# Tuning a minibinder against a Marinomonas signal transduction protein

The starting design is a 78-residue helical minibinder that rests its third helix along the target, with its first helix supporting one edge. The target is a signal transduction protein from an unclassified Marinomonas, possibly just one domain of it. All structures and outcomes here are computed predictions, and none has been checked at the bench.

Target: MKVSKLMSEDLVTVLMDDELDMIKAIFDTKKFHHLLVVDEKCSKLYGVLSDRDLLKALNPKVFSKVATHDDLACLNIKVHQIMTRKPIVLNEDDLLAKAIALFNEFNLSCLPVLNHEGRPVGILSWRDIIKAMAAA

Starting binder: MSKFDKIQEEYYRLKARAENFTVEELRALVAYYQALAKAEKDIQIRMLLTRAASYFIYASLKQEREDRERRGEGGGNN

The predicted pose of the binder on its target:
């Protein structure tokens, strides 16, 4: 089974110079776990950013009424400062077995999927694999 | 000019004026881009449309926060 049959094509993307304030807003309003960091033409993948990466970068006091100005400074951090660079990726023609092997070997939470031109076309998570297994 | 480039140009023109929009107008832009993204088959174009929707979600929350701060200060009339 090709990963292109299982992957999510609903890609949420951001740019390298976007700030964490924007990233926080995106994660707060949708149940996404990963964002793709792309160029302005959506033709090149620079990295990935997880909700876990965001939480590690945020001061916990940002979520409280007692947050100081210094506590909120983390919201000005740029995406490229915390993203995973050179993420491990799949090709759209790769098989599910390769995806499972990569997830197991590298402790990954997601795998971006690229076409032959290197453009992002999907994202695969363990949830996508489990859903496909449960539907079989 | 490609369909992608036309959409990107429109998005950047609207983005440049985001601070001039009301919260209601920003939410309308969210709905506009979300509807376009749902109908779009080209993955690259859909990514652009989804990113535009995400930006206007952020802009609406930011404007809403600023409106509340302004109303609270104005309402207090110190």
């Amino acid at each position: 089974m090709k990963v292109s049959k299982l992957m999510s094509e609903d890609l949420v993307t951001v740019l390298m110079d976007d700030e964490l304030d924007m990233i926080k807003a995106i994660f707060d309003t949708k149940k996404f776990h990963h964002l793709l960091v792309v160029d302005e033409k959506c033709s090149k993948l620079y990295g990935v950013l997880s909700d876990r990466d965001l939480l590690k970068a945020l001061n916990p006091k940002v979520f409280s009424k007692v947050a100081t100005h210094d506590d909120l400074a983390c919201l000005n951090i740029k995406v490229h400062q915390i993203m995973t660079r050179k993420p491990i990726v799949l090709n759209e023609d790769d098989l599910l077995a390769k995806a499972i092997a990569l997830f197991n070997e590298f402790n990954l939470s997601c795998l971006p999927v690229l076409n032959h031109e290197g453009r992002p076309v999907g994202i695969l998570s363990w949830r996508d694999i489990i859903k496909a297994m449960a539907a079989a | 000019m490609s369909k992608f480039d036309k959409i990107q140009e429109e998005y950047y023109r609207l983005k440049a004026r985001a601070e001039n929009f009301t919260v209601e107008e920003l939410r309308a832009l969210v709905a506009y881009y979300q509807a376009l993204a749902k109908a779009e088959k080209d993955i690259q174009i859909r990514m652009l449309l989804t990113r535009a929707a995400s930006y206007f979600i952020y802009a609406s929350l930011k404007q809403e926060r600023e409106d509340r701060e302004r109303r609270g200060e104005g309402g207090g009339n110190n």

The early part of the binder's third helix, from I43 to R51, lies mostly against target loops, including those carrying E9 to L15 and E40 to C42. Further along, binder residues S54, Y55, I57 and Y58 meet a target helix running from D21 to T29. From the first helix, the binder's F4, D5, Q8 and Y12 gather around the target's E40, K41 and C42.

Each mutant carries one replacement in the binder and is compared with the template, meaning the best design up to that point.

1. K6R exchanges one positive side chain for another in the first helix, where K6 has no lasting contact with the target. Taken alone, this mutant is predicted to bind about as tightly as the template. The arginine finds no partner either, and K6 stays.

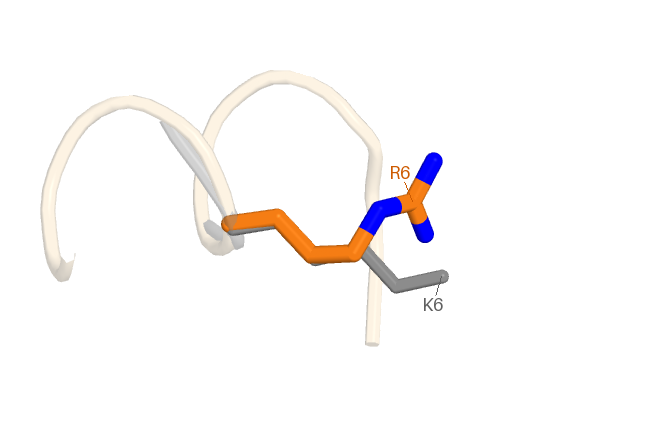
K6R, with no target residue near enough to draw; close-ups show the old side chain in gray, the new one in orange and target residues in blue. Throughout, dashed lines are the polar contacts of just the one model drawn; some don't hold up in repeat predictions, and the text doesn't count them.

2. M47L alters a third-helix methionine that nestles among the target's L11, T13, C42 and P120. The predicted verdict on binding: worsened. Leucine keeps the other contacts but loses P120. It is similarly hydrophobic, yet shorter and branched, so it probably cannot fill the site as the flexible methionine does. The template keeps M47.

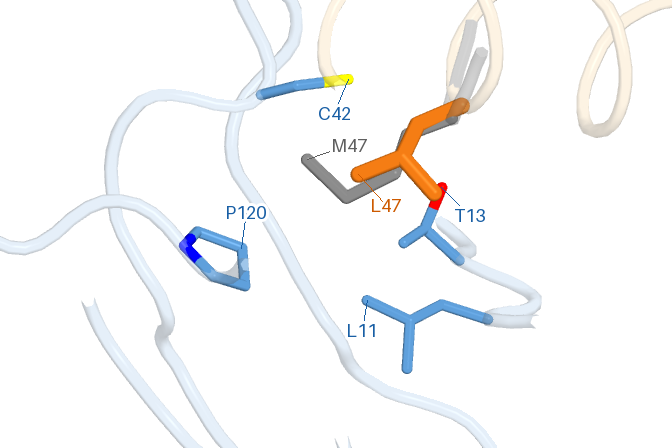
M47L beside the target's L11, T13, C42 and P120.

3. G76P puts a rigid proline into the binder's tail, where the glycine has no steady hold on the target. With this replacement, the binder ends up binding about as well as before in the model. Proline makes no stable contact either, and it is not adopted.

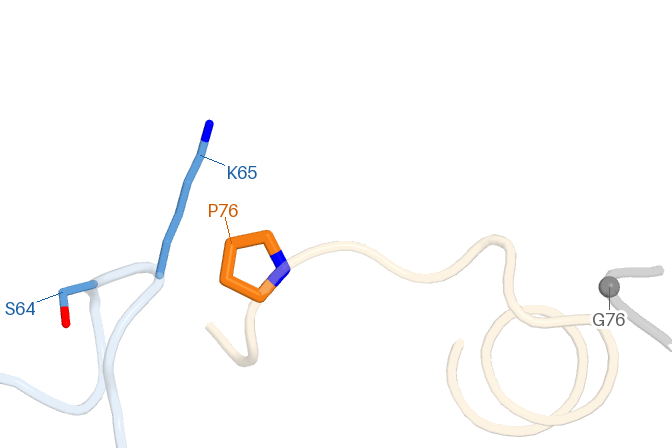
G76P with the target's S64 and K65, the old binder laid onto the new pose.

4. I43K brings a positive charge to the start of the third helix, where isoleucine rests against the target's V121. Introduced into this binder, it is a predicted setback for binding. The lysine still touches V121 and forms a salt bridge with the target's E9, but the binder's R46 loses its own bridge to E9. The new charge seems to displace an existing partner instead of adding to the interface. I43 stays.

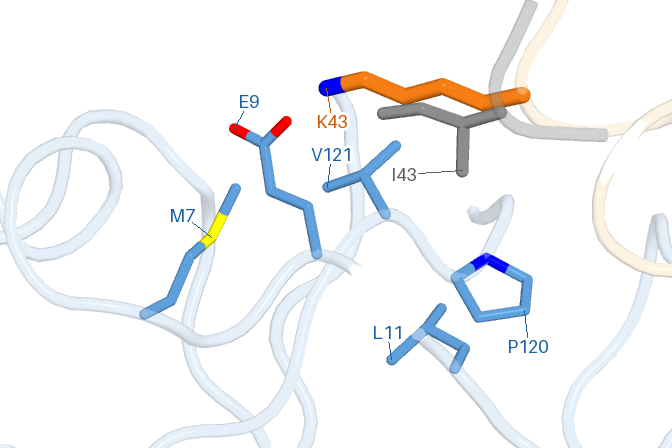
I43K among the target's M7, E9, L11, P120 and V121.

5. Q34E adds a negative charge to the second helix, at a glutamine that only grazes the target's K30. Set against the template, the advantage in predicted binding goes to the mutant. The glutamate makes a salt bridge with K30, so a side chain of nearly the same shape turns a glancing contact into a charge pair, which likely explains the gain. Q34E enters the template.

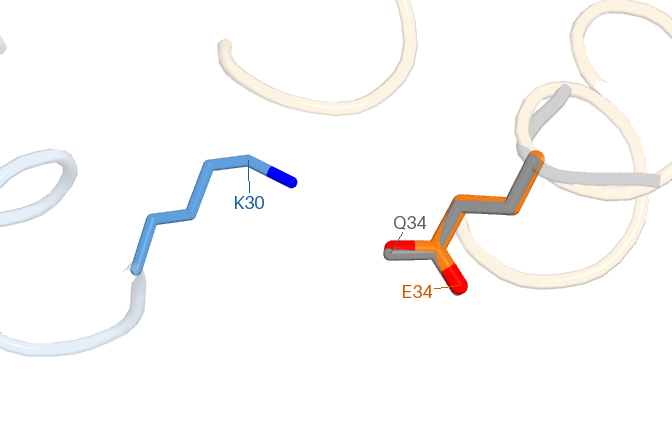
Q34E next to the target's K30.

6. Q44E makes the same chemical change in the third helix. Here the glutamine lies against the target's C42 and hydrogen bonds to R119 and the backbone of K41. This time, predicted binding worsens. The glutamate leans on R119 and forms a salt bridge with it, but gives up the K41 bond and the C42 contact. Glutamine's amide can donate a hydrogen bond to a backbone carbonyl and a charged glutamate cannot, which may be the cost. Q44 is retained.

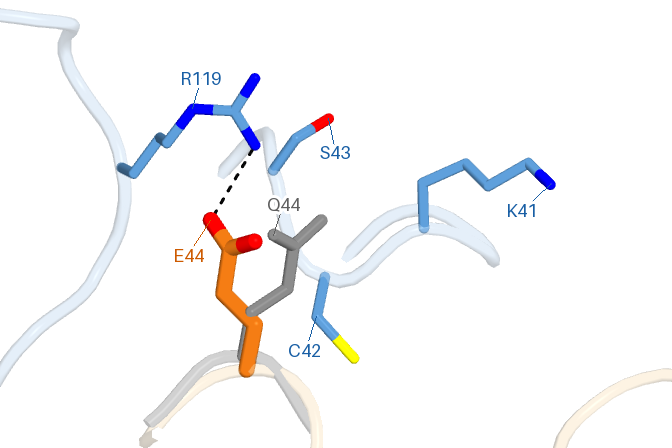
Q44E with the target's K41, C42, S43 and R119.

7. S54D replaces a small third-helix serine that sits against the target's I26. On its own, this replacement may well tighten binding over the template, according to the prediction. Aspartate keeps the I26 contact and also reaches the target's K30, packing against it and forming a salt bridge. The binder's E34 loses its bridge to that lysine, so the gain suggests that position 54 is the better place from which to engage it. S54D joins Q34E in the template.

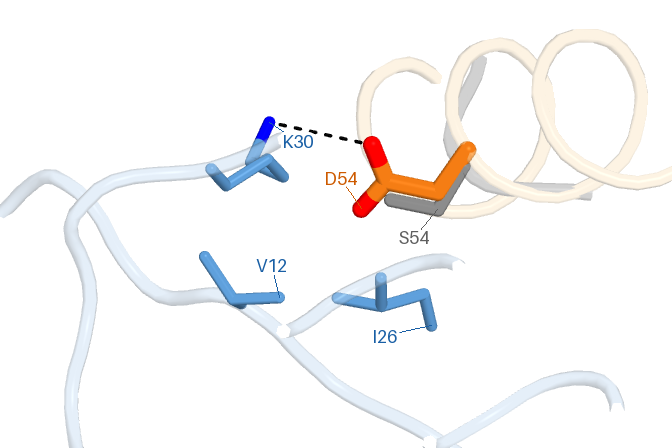
S54D near the target's V12, I26 and K30.

8. Q44E is now tried in the template containing D54, where the glutamine still touches the target's C42 and bonds to R119 and the K41 backbone. The computed verdict on binding: worsened again. Glutamate bridges to R119 and this time holds on to C42, while the binder's R51 gains a hydrogen bond to the target's T13. The K41 backbone bond is missing in both Q44E mutants, which strengthens the case that it matters. Q44 stays.

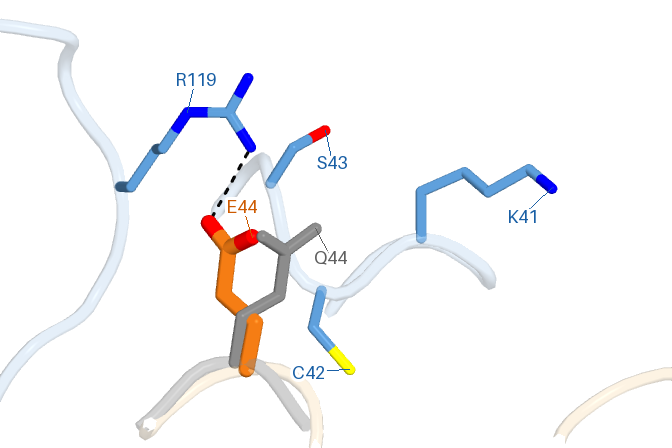
Q44E in the D54 template, with the target's K41, C42, S43 and R119.

9. R51E reverses a charge in the middle of the third helix, where arginine lies along the target's L15 and hydrogen bonds to the backbone of E40. The binder ends up with far worse predicted binding. The model cannot place it on the target with confidence, so there are no new contacts to read. Plausibly, glutamate both forfeits the backbone bond and is repelled by the target's acidic D39 and E40. R51 is kept.

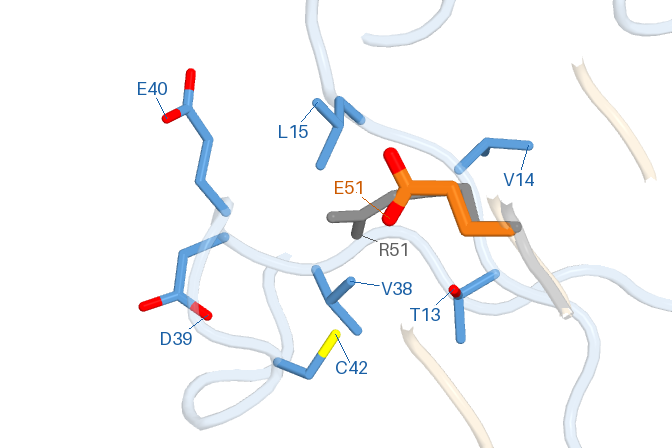
R51E laid onto the earlier design's pose, with the target's T13, V14, L15, V38, D39, E40 and C42.

10. L48P places proline inside the third helix, at a leucine that just brushes the target's C42. For this binder, it is a setback in modelled binding. Proline brushes C42 too, but contacts shift around it. The binder's Q44 trades the K41 backbone for that of P120, and I43 picks up the target's L11. In the first helix, F4 loses C42 and Q8 loses its bond to K41. Proline lacks the backbone NH that a helix relies on, so local distortion is a likely cause. L48 remains.

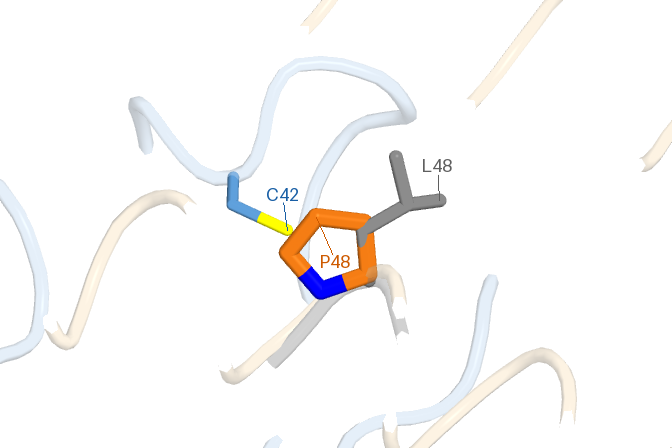
L48P beside the target's C42.

11. Y32K swaps an aromatic ring for a positive side chain in the second helix, where the tyrosine makes no steady contact with the target. Between mutant and template, predicted binding favors the mutant. The lysine has no steady target contact either, so the contacts do not explain the gain. Y32K is carried forward with Q34E and S54D.

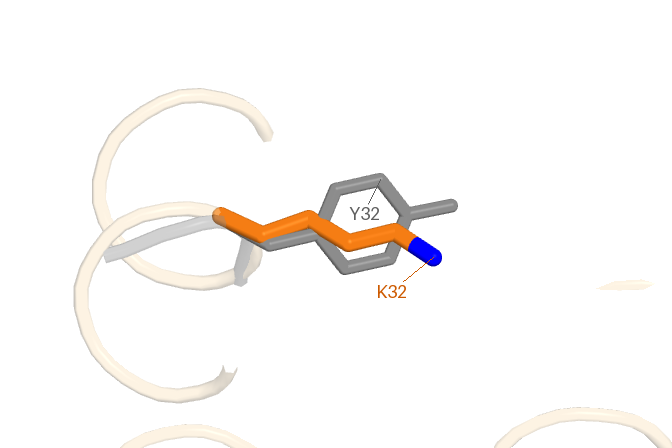
Y32K, with no target residue close enough to draw.

12. I43T puts a smaller, polar side chain in place of the isoleucine, which in this template touches the target's E9 and V121. Here, predicted binding holds. Threonine keeps V121 and lets go of E9. Unlike lysine, it brings no charge to compete with the binder's R46, which may be why it is tolerated. The template is unchanged.

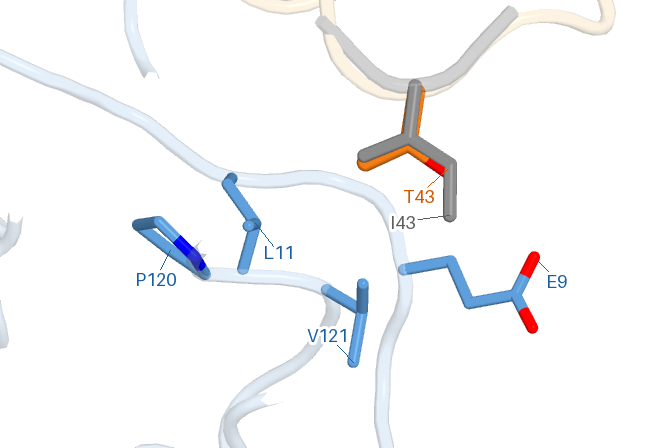
I43T with the target's E9, L11, P120 and V121.

13. F4L trims a first-helix phenylalanine that rests on the target's K41 and C42. By itself, the mutant is expected to bind about as tightly as the template. Leucine touches only K41, while the binder's R51 gains contact with the target's E40 and a hydrogen bond to the D39 backbone. These changes may offset each other, or the ring may contribute little. F4 stays.

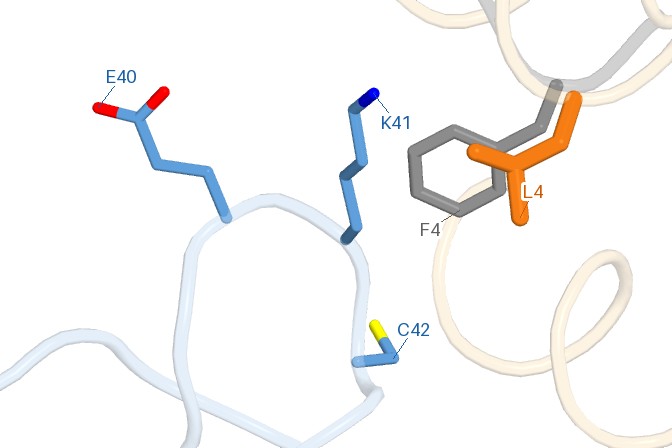
F4L next to the target's E40, K41 and C42.

14. N77H changes a tail asparagine that has no regular partner on the target. The predicted verdict on binding: steady. Histidine is just as unengaged, consistent with a tail that plays little part in the interface, and it is not kept.

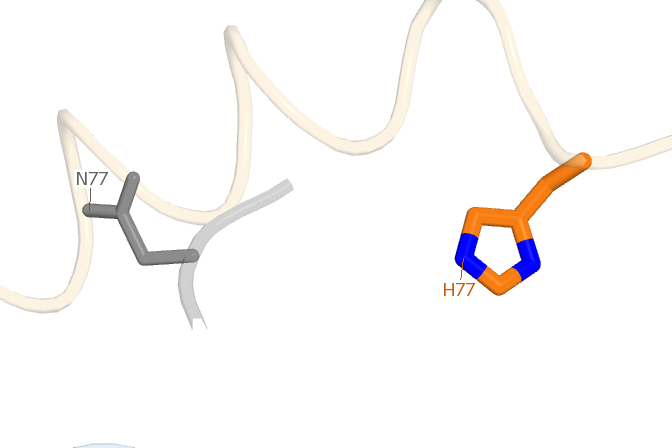
N77H, the old binder laid onto the new pose, with no target residue near enough to draw.

15. L61S shrinks a leucine late in the third helix that lightly touches the target's A25 and T29. The resulting binder is predicted to bind about as well as before. Serine makes no steady contact, suggesting that the leucine adds little. Further away, the binder's Q44 exchanges its bonds to the K41 backbone and R119 for one to the P120 backbone, so the K41 bond is apparently not indispensable when another takes its place. L61 is retained.

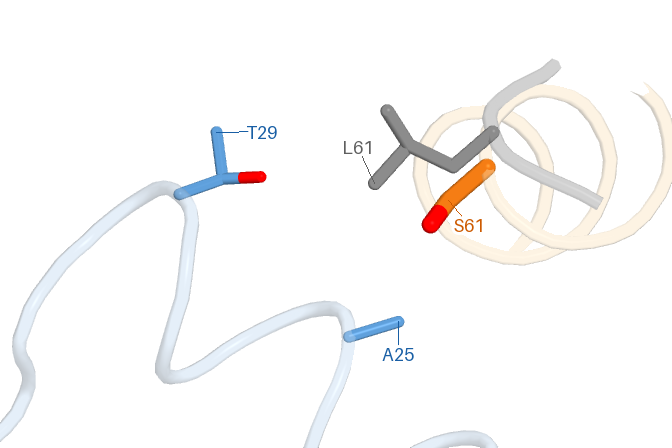
L61S with the target's A25 and T29.

16. Y55F removes the hydroxyl from a third-helix tyrosine lying against the target's M22. In this binder, it is a neutral change for computed binding. Phenylalanine meets M22 as well, so the ring seems to provide what this contact needs. The template keeps Y55.

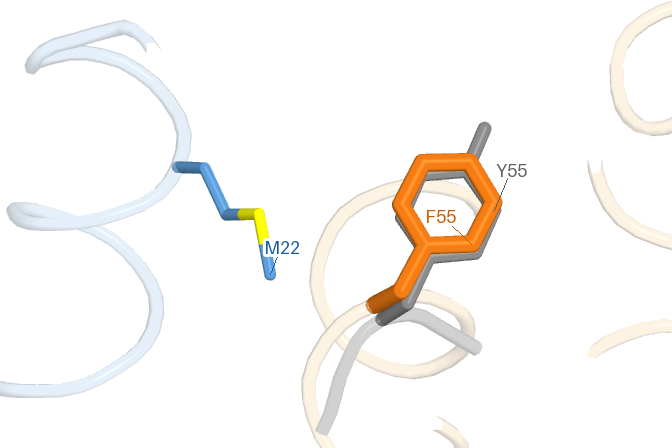
Y55F against the target's M22.

17. Y58W enlarges a third-helix aromatic that covers the target's D21, M22 and A25 and hydrogen bonds to D21. Mutant against template is a tie in predicted binding. Tryptophan reproduces both the packing and the bond, probably because it too combines a flat ring with a hydrogen bond donor. Y58 stays.

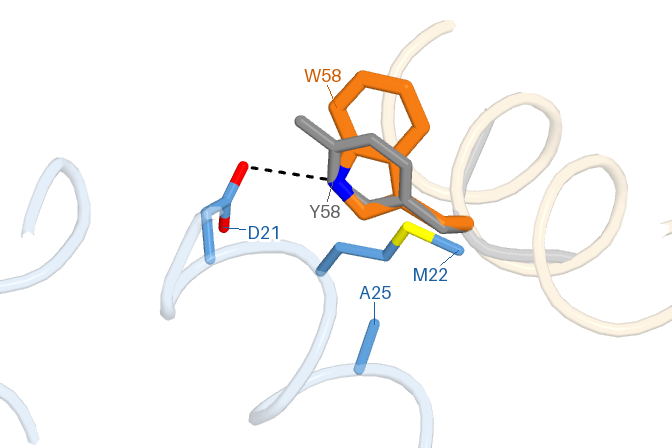
Y58W over the target's D21, M22 and A25.

18. I43V shortens by one carbon the isoleucine that contacts the target's E9 and V121. In the model, binding holds. Like threonine, valine keeps V121 and loses E9, which suggests that a compact, uncharged side chain is enough here. It is not carried forward.

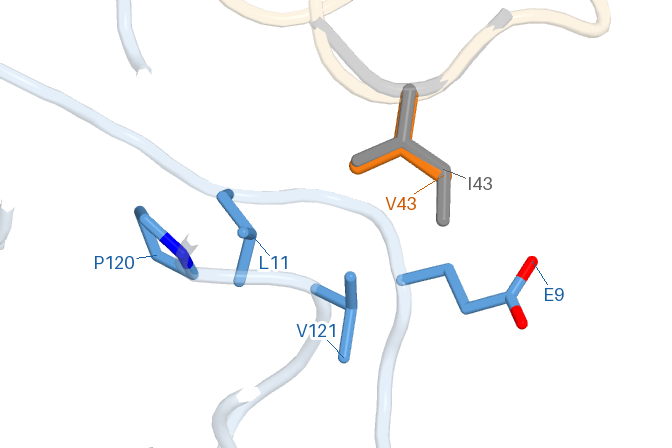
I43V among the target's E9, L11, P120 and V121.

19. I57V makes the same trim further along the third helix, where isoleucine leans on the target's T29. Taken alone, this mutant may well bind as tightly as the template, going by the prediction. Valine still reaches T29, so the extra carbon appears dispensable. I57 remains.

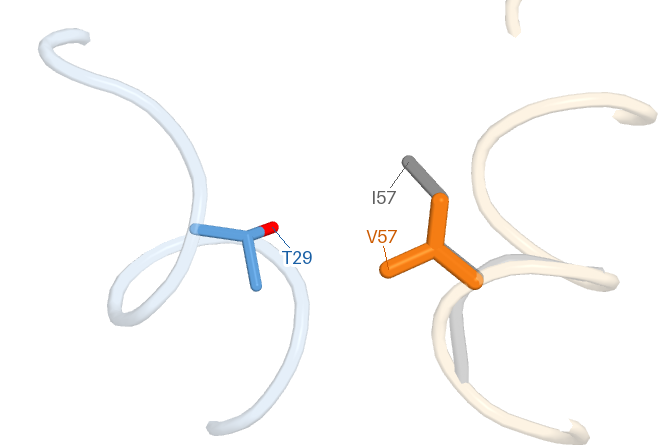
I57V beside the target's T29.

The best design overall is Y32K/Q34E/S54D. It is predicted to bind far better than the starting design, and its modelled interface is a confident one.

Final binder: MSKFDKIQEEYYRLKARAENFTVEELRALVAKYEALAKAEKDIQIRMLLTRAADYFIYASLKQEREDRERRGEGGGNN

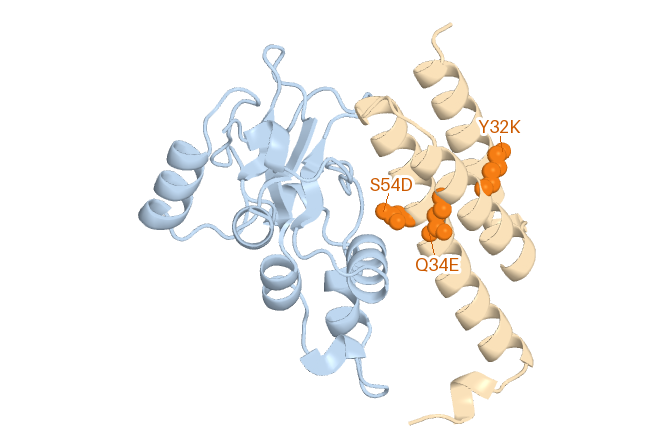
The final complex, with the target in pale blue, the binder in pale orange and the side chains that differ from the start as orange spheres.

For this target, the predictions favor an interface carried by the binder's third helix. They prefer methionine at 47, reaching the target's P120, and arginine at 51, bonded to the E40 backbone. Position 44 does better with glutamine, which can donate hydrogen bonds to the target's backbone, than with glutamate. The target's K30 rewards an acidic partner: glutamate at binder position 34 helps, and aspartate at 54 improves on it while taking over the salt bridge. Lysine at 32 is also favored, for reasons the contacts leave open.

Other binder positions allow some choice. Position 43 accepts isoleucine, valine or threonine against the target's V121. Tyrosine or phenylalanine serves at 55, tyrosine or tryptophan at 58, and isoleucine or valine at 57. The binder's R46 pairs with the target's E9, while D5, Q8 and Y12 hold E40 and K41, though none of these binder residues was varied.

The predictions argue most strongly against glutamate at binder position 51, and also against glutamate at 44, leucine at 47, proline at 48 and lysine at 43. A new salt bridge is not automatically a gain: those to the target's K30 come with better predicted binding, while those to E9 and R119 displace existing interactions and come with worse.